How do you get a few antibody loops to hold a surface that is part oily, part charged and part bare backbone? That is the problem posed by our site on the 30S ribosomal protein S17e from Chitinophagaceae, where strands lie beside helices and arginines sit among nonpolar side chains. Our binder is a nanobody. Every structure and binding outcome here comes from a structure prediction model, and none has been measured.

Here is the target: MAYFIVTVKENKAGAKRRRKLVVVSRGKPEAMVSIQDMCRGTGFIPDYKTVNEITPHRYFKVVGALLGRTVNQSAA

And here is the starting nanobody: QVQLVESGGGLVQAGGSLRLSCAASGAISRFLAMTWFRQAPGKEREFVAAVLPVNGGTTYLPSVKGRFTISRDNAKNTVYLQMSSLKPEDTAVYYCGGTNDVDFRTSDAINYWGQGTQVTVSS

A model of the two together, with the target as the first chain:
Amino acid sequence: MAYFIVTVKENKAGAKRRRKLVVVSRGKPEAMVSIQDMCRGTGFIPDYKTVNEITPHRYFKVVGALLGRTVNQSAA
Amino acid sequence: QVQLVESGGGLVQAGGSLRLSCAASGAISRFLAMTWFRQAPGKEREFVAAVLPVNGGTTYLPSVKGRFTISRDNAKNTVYLQMSSLKPEDTAVYYCGGTNDVDFRTSDAINYWGQGTQVTVSS
């Protein structure tokens, strides 16, 4: 499996929200399809220049950090 | 593409237990997080729990921690929410969600939703 990080941004003028996606796939072509699918109908578009393959080590580090963010999840 | 179907909701007395299931039409291992959210009447969808399919790691809404357990079975493409010590304030429609967004505790970060299953806890 391969791991990718990408930034997606609101498709509007002015101040835009950004979101970070972490994608697991067999390779980059499949990742690109998944990224497009995740953005369909959401008002966000991928920033394709930010698509970056990461190592498994980096991925599991990111996963661990996300689980440690429980302090602020109630604000959502 | 991926369809999520919740089941296992119902009516239960306070202090009781329920087990919710979320069956996915595709591999859940492709998601960063599988989640449960809930929505009480007149309120916004509230994060309840998430499980990360890669390692089974979990995180919970503080008010349900210790009472609810989220788990997954990657081979069956299914996520579970075991609810125990239920209280009337747990009454809501429970939604299964799937996402690759790192902000998976926020409802607008969820790309795939199920139809919801009603949980009603009587006092």
């Amino acid at each position: 499996m391969a791991y990718f990080i990408v930034t997606v941004k609101e498709n509007k003028a002015g101040a835009k929200r950004r979101r970070k996606l972490v994608v697991v796939s067999r390779g980059k072509p499949e990742a690109m399809v998944s990224i497009q699918d995740m953005c369909r109908g959401t008002g966000f578009i991928p920033d394709y220049k930010t698509v970056n393959e990461i190592t498994p080590h980096r991925y599991f580090k990111v996963v661990g950090a996300l689980l440690g963010r429980t302090v602020n999840q109630s604000a959502a | 593409q991926v369809q999520l179907v919740e089941s296992g909701g119902g009516l239960v007395q306070a202090g009781g237990s329920l087990r919710l299931s979320c069956a996915a039409s595709g591999a859940i291992s492709r998601f960063l997080a599988m989640t449960w959210f809930r929505q009480a009447p007149g309120k916004e969808r509230e994060f309840v729990a998430a499980v990360l399919p890669v390692n089974g790691g979990t995180t919970y809404l503080p008010s349900v921690k210790g009472r609810f357990t989220i788990s997954r079975d990657n081979a069956k493409n299914t996520v579970y929410l075991q609810m125990s010590s239920l209280k009337p304030e747990d009454t809501a429609v429970y939604y299964c969600g799937g996402t690759n967004d790192v902000d998976f505790r926020t409802s607008d970060a969820i790309n795939y939703w199920g139809q919801g299953t009603q949980v009603t806890v009587s006092s």

Numbering runs sequentially along each chain and follows no antibody scheme. Each mutant is made from, and compared with, the best design so far, which we call the parent.

## Mutant 1: L32V

We begin in CDR1, where the binder's Leu32 rests against target Val22 and Leu66. With L32V, predicted affinity is lower. Valine still meets Val22 but misses Leu66, and binder Arg30 loses its hydrogen bond to target Ser34. Leucine's extra carbon probably lets it span the gap between strand and helix.

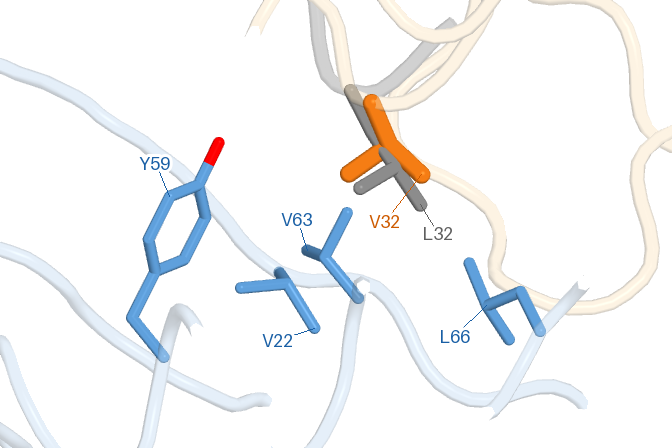
L32V beside target Val22 and Leu66, with the old side chain gray, the new one orange and target residues blue. The close-ups each come from a single predicted structure, whose polar contacts are dashed; the text goes by what most predictions agree on, which may be fewer bonds.

## Mutant 2: S29I/F104L

S29I/F104L changes two loops: Ser29 in CDR1 grazes target Val24, and Phe104 in CDR3 leans on target Leu66. Predicted affinity is far lower. The model cannot place this nanobody reliably, so we have no contacts to divide the blame between the substitutions.

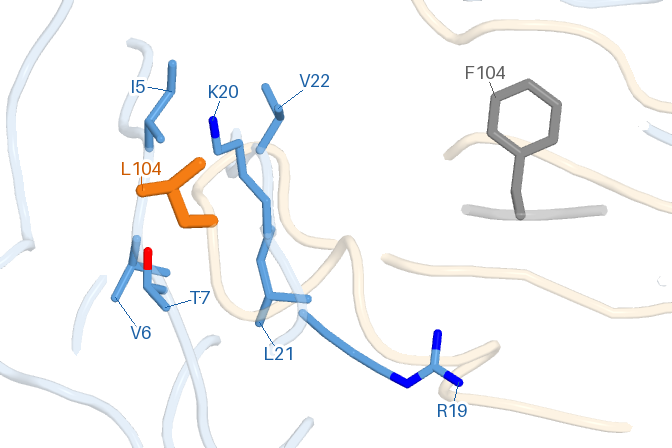
F104L laid onto the parent's pose, with target residues including Arg19, Lys20 and Leu21.

## Mutant 3: D103S

Asp103 in CDR3 forms a salt bridge with target Arg69, and D103S removes its charge. Predicted affinity is essentially unchanged, and we keep the parent. Serine finds no lasting partner, while binder Asp108 gains a backbone hydrogen bond to target Arg19. Either the bridge is worth little or the new bond offsets it.

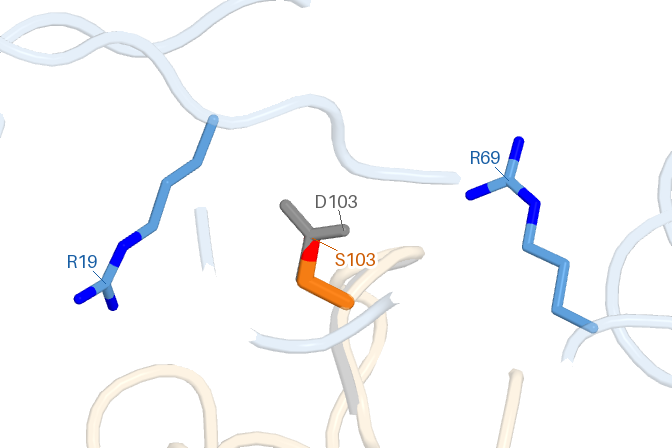
D103S with target Arg19 and Arg69.

## Mutant 4: G57R/F104N

Now take G57R/F104N. Gly57 in CDR2 just brushes target Leu67, and binder Phe104 lies against target Leu66. The pair gives lower predicted affinity. Both new side chains contact those respective leucines, but CDR3 rearranges: its Ile110 gains contacts while its Arg105 and Asn111 lose hydrogen bonds to the target backbone. Polar groups against leucines may be costly, though we cannot separate the two effects.

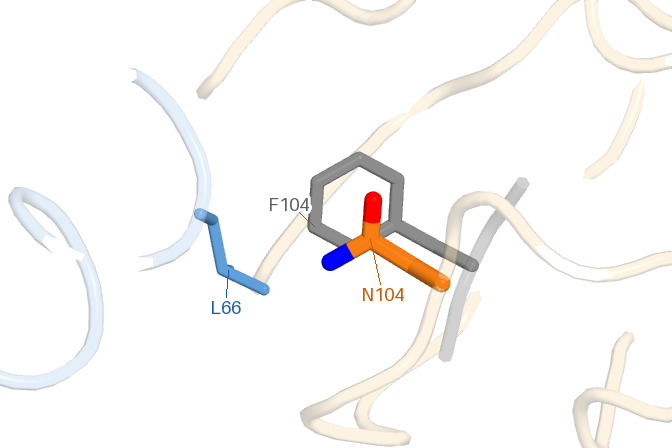
F104N next to target Leu66.

## Mutant 5: D101N

Asp101 in CDR3 sits against target Arg19 and Leu21, pairing its charge with the arginine. D101N lowers predicted affinity. Asparagine preserves the packing but loses the salt bridge, and binder Arg30 again lets go of target Ser34. Because the shape hardly changes, the charge is probably what matters.

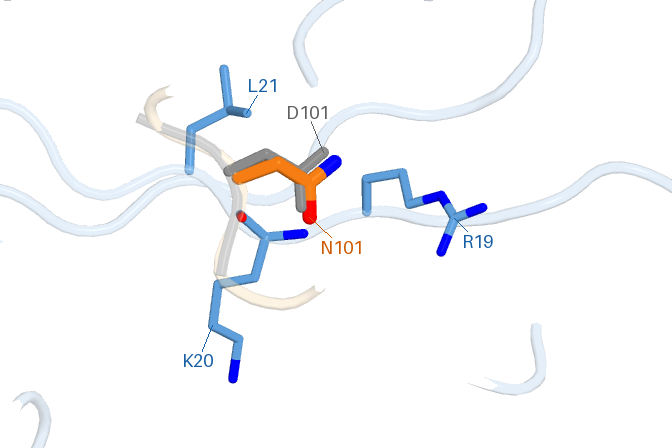
D101N alongside target Arg19, Lys20 and Leu21.

## Mutant 6: G57I

G57I puts a branched side chain on the binder glycine that skims target Leu67. Predicted affinity comes out lower. Isoleucine reaches target Phe60, but the nanobody shifts, and despite other new contacts its Leu32 and Phe104 both leave target Leu66. Bulk here seems to pull the binder out of a better seat.

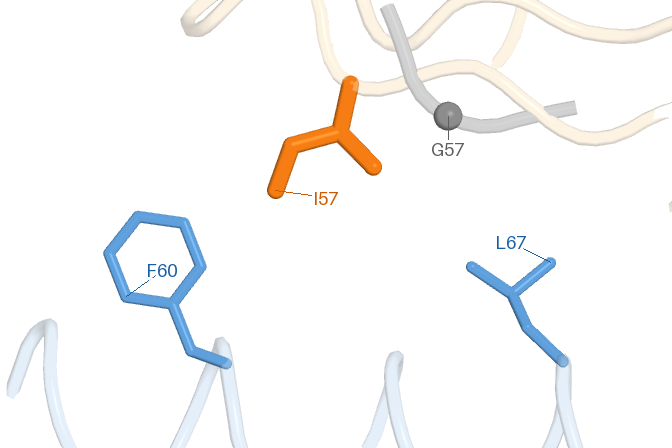
G57I with target Phe60 and Leu67.

## Mutant 7: R30Y

Back in CDR1, R30Y replaces the arginine that hydrogen-bonds to target Ser34. Predicted affinity is higher, and this becomes the parent. Tyrosine lies against target Met1, Val24 and Ser25. A broad ring covering that patch apparently outweighs both the old hydrogen bond and some lost CDR3 contacts with target Val22 and Met38.

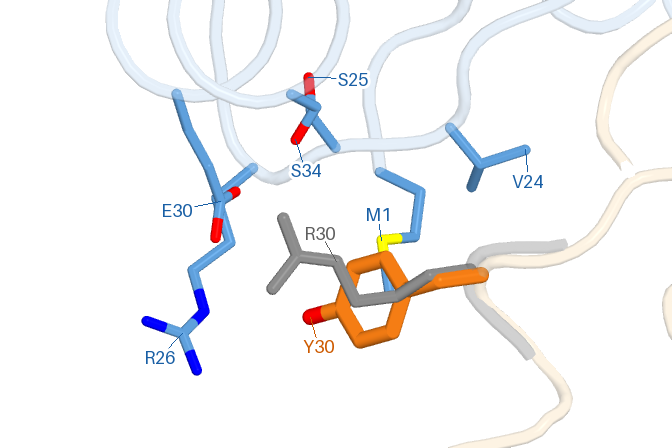
R30Y among target Met1, Val24, Ser25 and Ser34.

## Mutant 8: L32Y

L32Y brings a ring to the binder position that spans target Val22 and Leu66. The result is much lower predicted affinity, with no dependable pose. Taken with the valine result, this suggests a space fitted to leucine, with tyrosine too large or too polar for it.

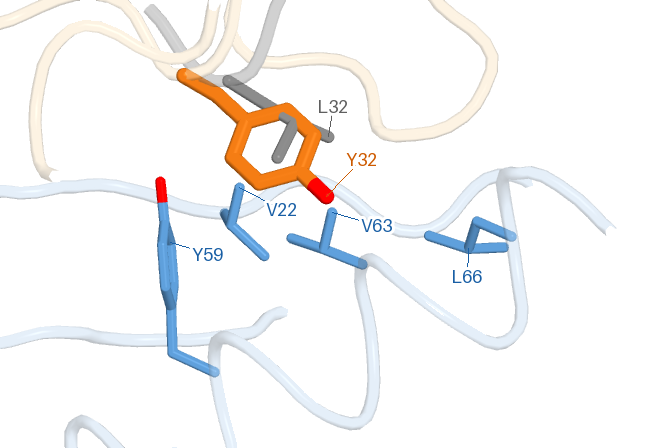
L32Y with target Val22, Tyr59, Val63 and Leu66.

## Mutant 9: Y30K/L52R

Y30K/L52R replaces the tyrosine on target Met1, Val24 and Ser25, along with the CDR2 leucine on target Val63 and Leu67. Predicted affinity falls steeply, and no trustworthy complex emerges. Burying a charge against nonpolar groups means stripping away its water, a plausible penalty at either position.

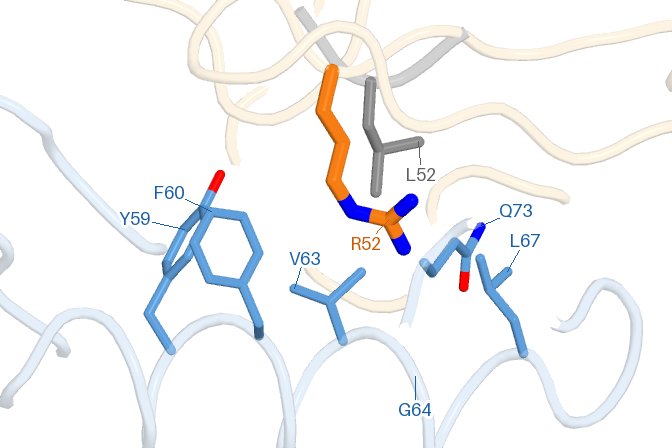
L52R with target Phe60, Val63 and Leu67.

## Mutant 10: L52F

L52F offers target Val63 and Leu67 a phenylalanine in place of that same leucine. Predicted affinity rises, so we carry L52F forward with R30Y. The ring keeps both contacts and adds target Leu66, although binder Thr59 and Arg105 lose contacts with this helix. Wider nonpolar coverage is the likely gain.

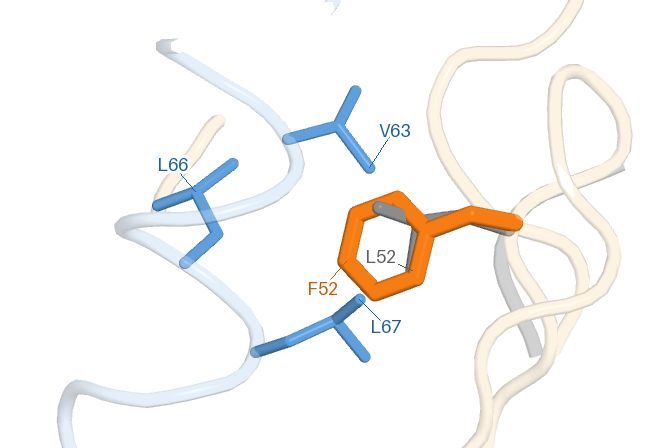
L52F against target Val63, Leu66 and Leu67.

## Mutant 11: F31M/F52K

In F31M/F52K, we change binder Phe31, at the fringe of target Tyr59, and binder Phe52, on target Val63, Leu66 and Leu67. Predicted affinity is far lower, and the pose is uncertain. Lysine on that oily patch is the natural suspect, echoing arginine, but neither charge is tested alone.

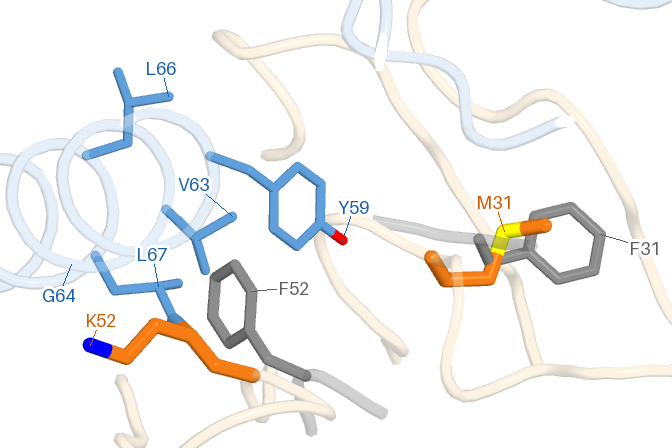
F31M/F52K with target Tyr59, Val63, Leu66 and Leu67.

## Mutant 12: F104S

In this parent, Phe104 makes only glancing contact with target Leu66. F104S lowers predicted affinity sharply. Serine's contact is similarly faint, while binder Val102 trades target Leu66 for Val22 and Val62. The direct contacts do not explain so large a loss; perhaps the ring supports the shape of CDR3.

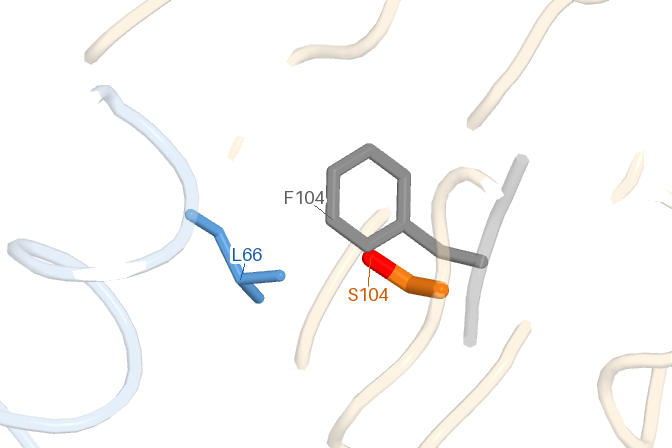
F104S near target Leu66.

## Mutant 13: S29L

S29L enlarges a CDR1 serine that scarcely reaches target Met1 and Val24. Predicted affinity is much lower, and the model settles on no reliable arrangement. Both mutants with a bulky residue here behave this way, so the loop may need something small or polar.

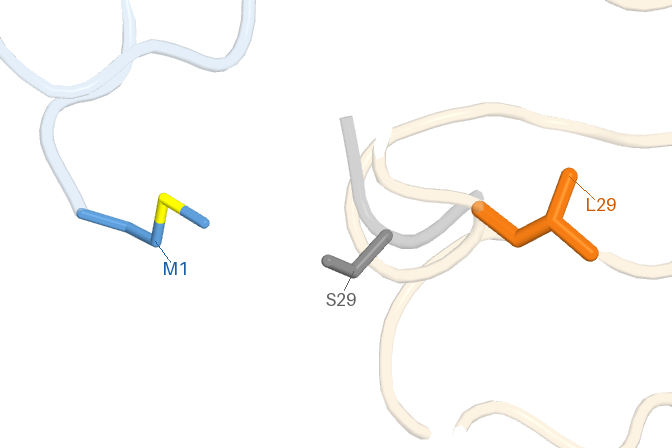
S29L laid onto the parent's pose, with target Met1.

## Mutant 14: F31S/N111I

F31S/N111I alters the CDR1 ring that brushes target Tyr59 and the CDR3 asparagine resting on target Met38. We get far lower predicted affinity and no credible pose to inspect. Binder Phe31 might brace its own loop, but both of its replacements come with another substitution, so that remains a guess.

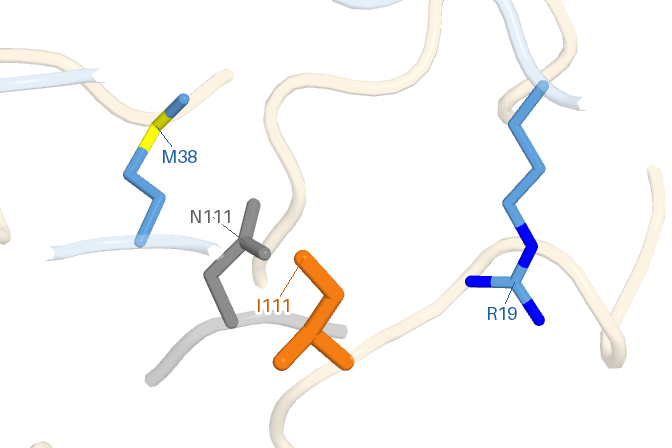
N111I with target Arg19 and Met38.

## Mutant 15: N55T/N111Q

N55T/N111Q exchanges two binder asparagines: Asn55 in CDR2, just within reach of target Val63 and Leu67, and Asn111, on target Met38. Predicted affinity is higher, and both substitutions join the parent. Threonine settles against target Phe60 and Val63, while glutamine only skims target Leu21 and Met38. Binder Thr59 and Arg105 also recover their helix contacts. Threonine's methyl group may suit that nonpolar surface, but the credit belongs to the pair.

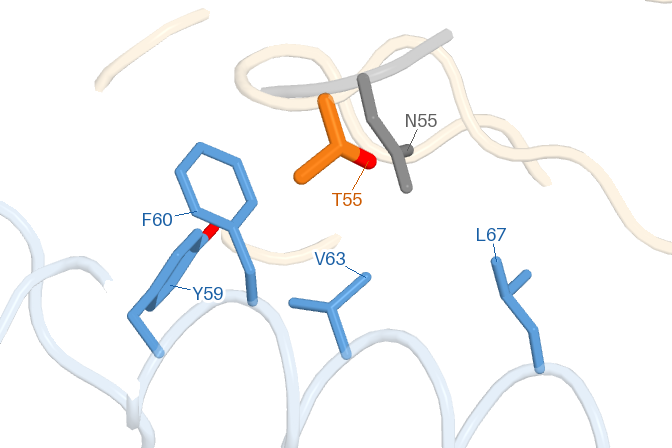
N55T beside target Phe60, Val63 and Leu67.

## Mutant 16: L32V

We revisit L32V in the current parent, whose Leu32 still bridges target Val22 and Leu66. Here predicted affinity is far lower. Valine again gives up Leu66, and binder Thr55 comes off target Val63. The repeat strengthens the inference that reach matters at this position.

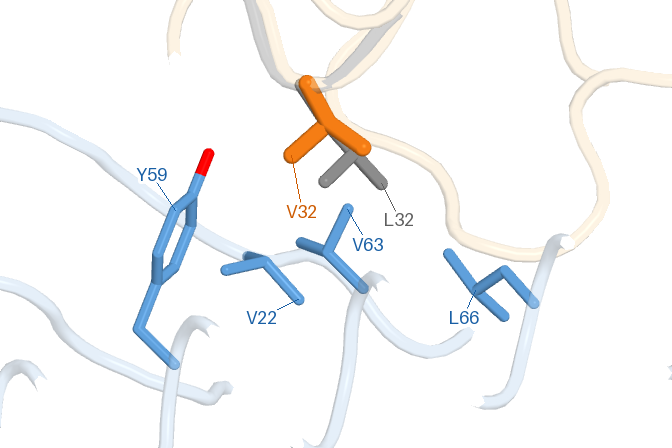
L32V with target Val22, Val63 and Leu66.

## Mutant 17: G57W/N100I

G57W/N100I changes the binder glycine near target Leu67 and the CDR3 asparagine that touches target Met38 and hydrogen-bonds to the backbone of target Val22. Predicted affinity drops. Tryptophan spreads over target Phe60, Val63, Gly64, Leu67 and Arg69, yet binder Leu32 and Thr55 lose contacts with that helix. Isoleucine retains the main-chain bond to Val22 but cannot make the side-chain one. Either substitution could be responsible, and added contact evidently guarantees nothing.

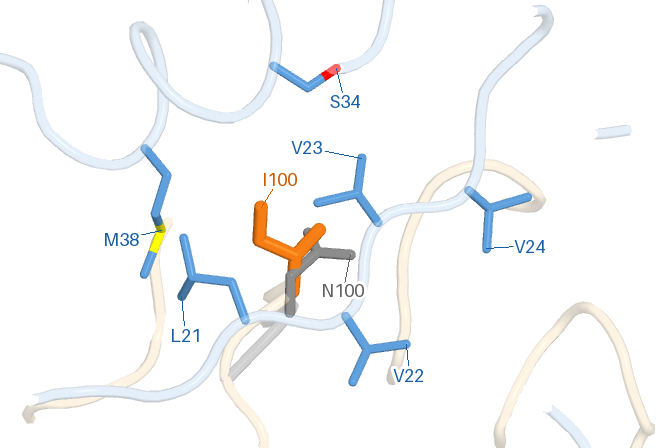
N100I among target Leu21, Val22 and Met38.

## Mutant 18: R105D

R105D reverses the charge of a CDR3 residue that hydrogen-bonds to the backbone of target Leu66. Predicted affinity stays about level, and the parent is retained. Aspartate forms a salt bridge with target Arg69 and touches target Val71, which looks like an even exchange.

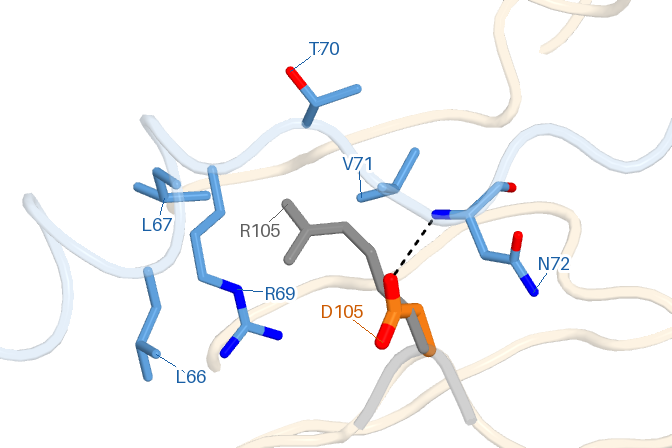
R105D with target Leu66, Arg69 and Val71.

## What this target wants

The best design is mutant 15, which carries R30Y/L52F/N55T/N111Q. Its predicted affinity is far higher than that of the starting nanobody, and its interface is modelled with confidence.

Here is its sequence: QVQLVESGGGLVQAGGSLRLSCAASGAISYFLAMTWFRQAPGKEREFVAAVFPVTGGTTYLPSVKGRFTISRDNAKNTVYLQMSSLKPEDTAVYYCGGTNDVDFRTSDAIQYWGQGTQVTVSS

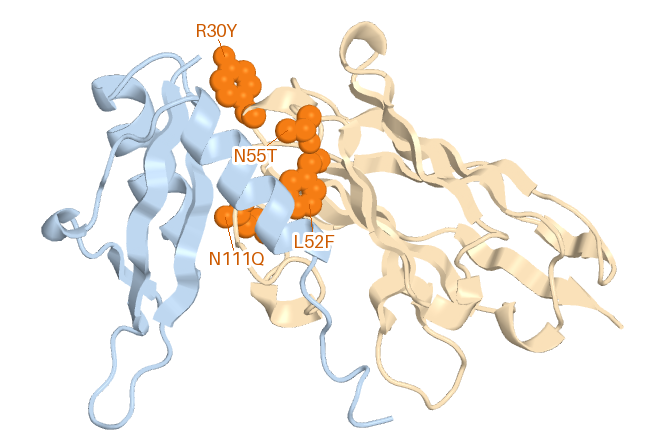
The whole final complex, with the target pale blue, the binder pale orange and side chains that differ from the start as orange spheres.

The predictions favor a binder that pairs with the target's strand and covers the neighboring helix with nonpolar side chains. Along the strand, binder Asn100 and Val102 make main-chain hydrogen bonds with target Val22 and Lys20, and binder position 101 prefers a negative charge facing target Arg19. Charges at binder positions 103 and 105 look more negotiable.

For packing, the predictions favor tyrosine at binder position 30, over target Met1, Val24 and Ser25; leucine at 32, reaching from target Val22 to Leu66; and phenylalanine at 52, across target Val63, Leu66 and Leu67. Binder Thr55 and Gln111 are favored together.

In the binder, they argue against shortening or enlarging Leu32, adding bulk at Ser29 or Gly57 and, less certainly, putting a positive charge at 52. They also favor keeping the ring of Phe104, and possibly that of Phe31, even where it hardly meets the target.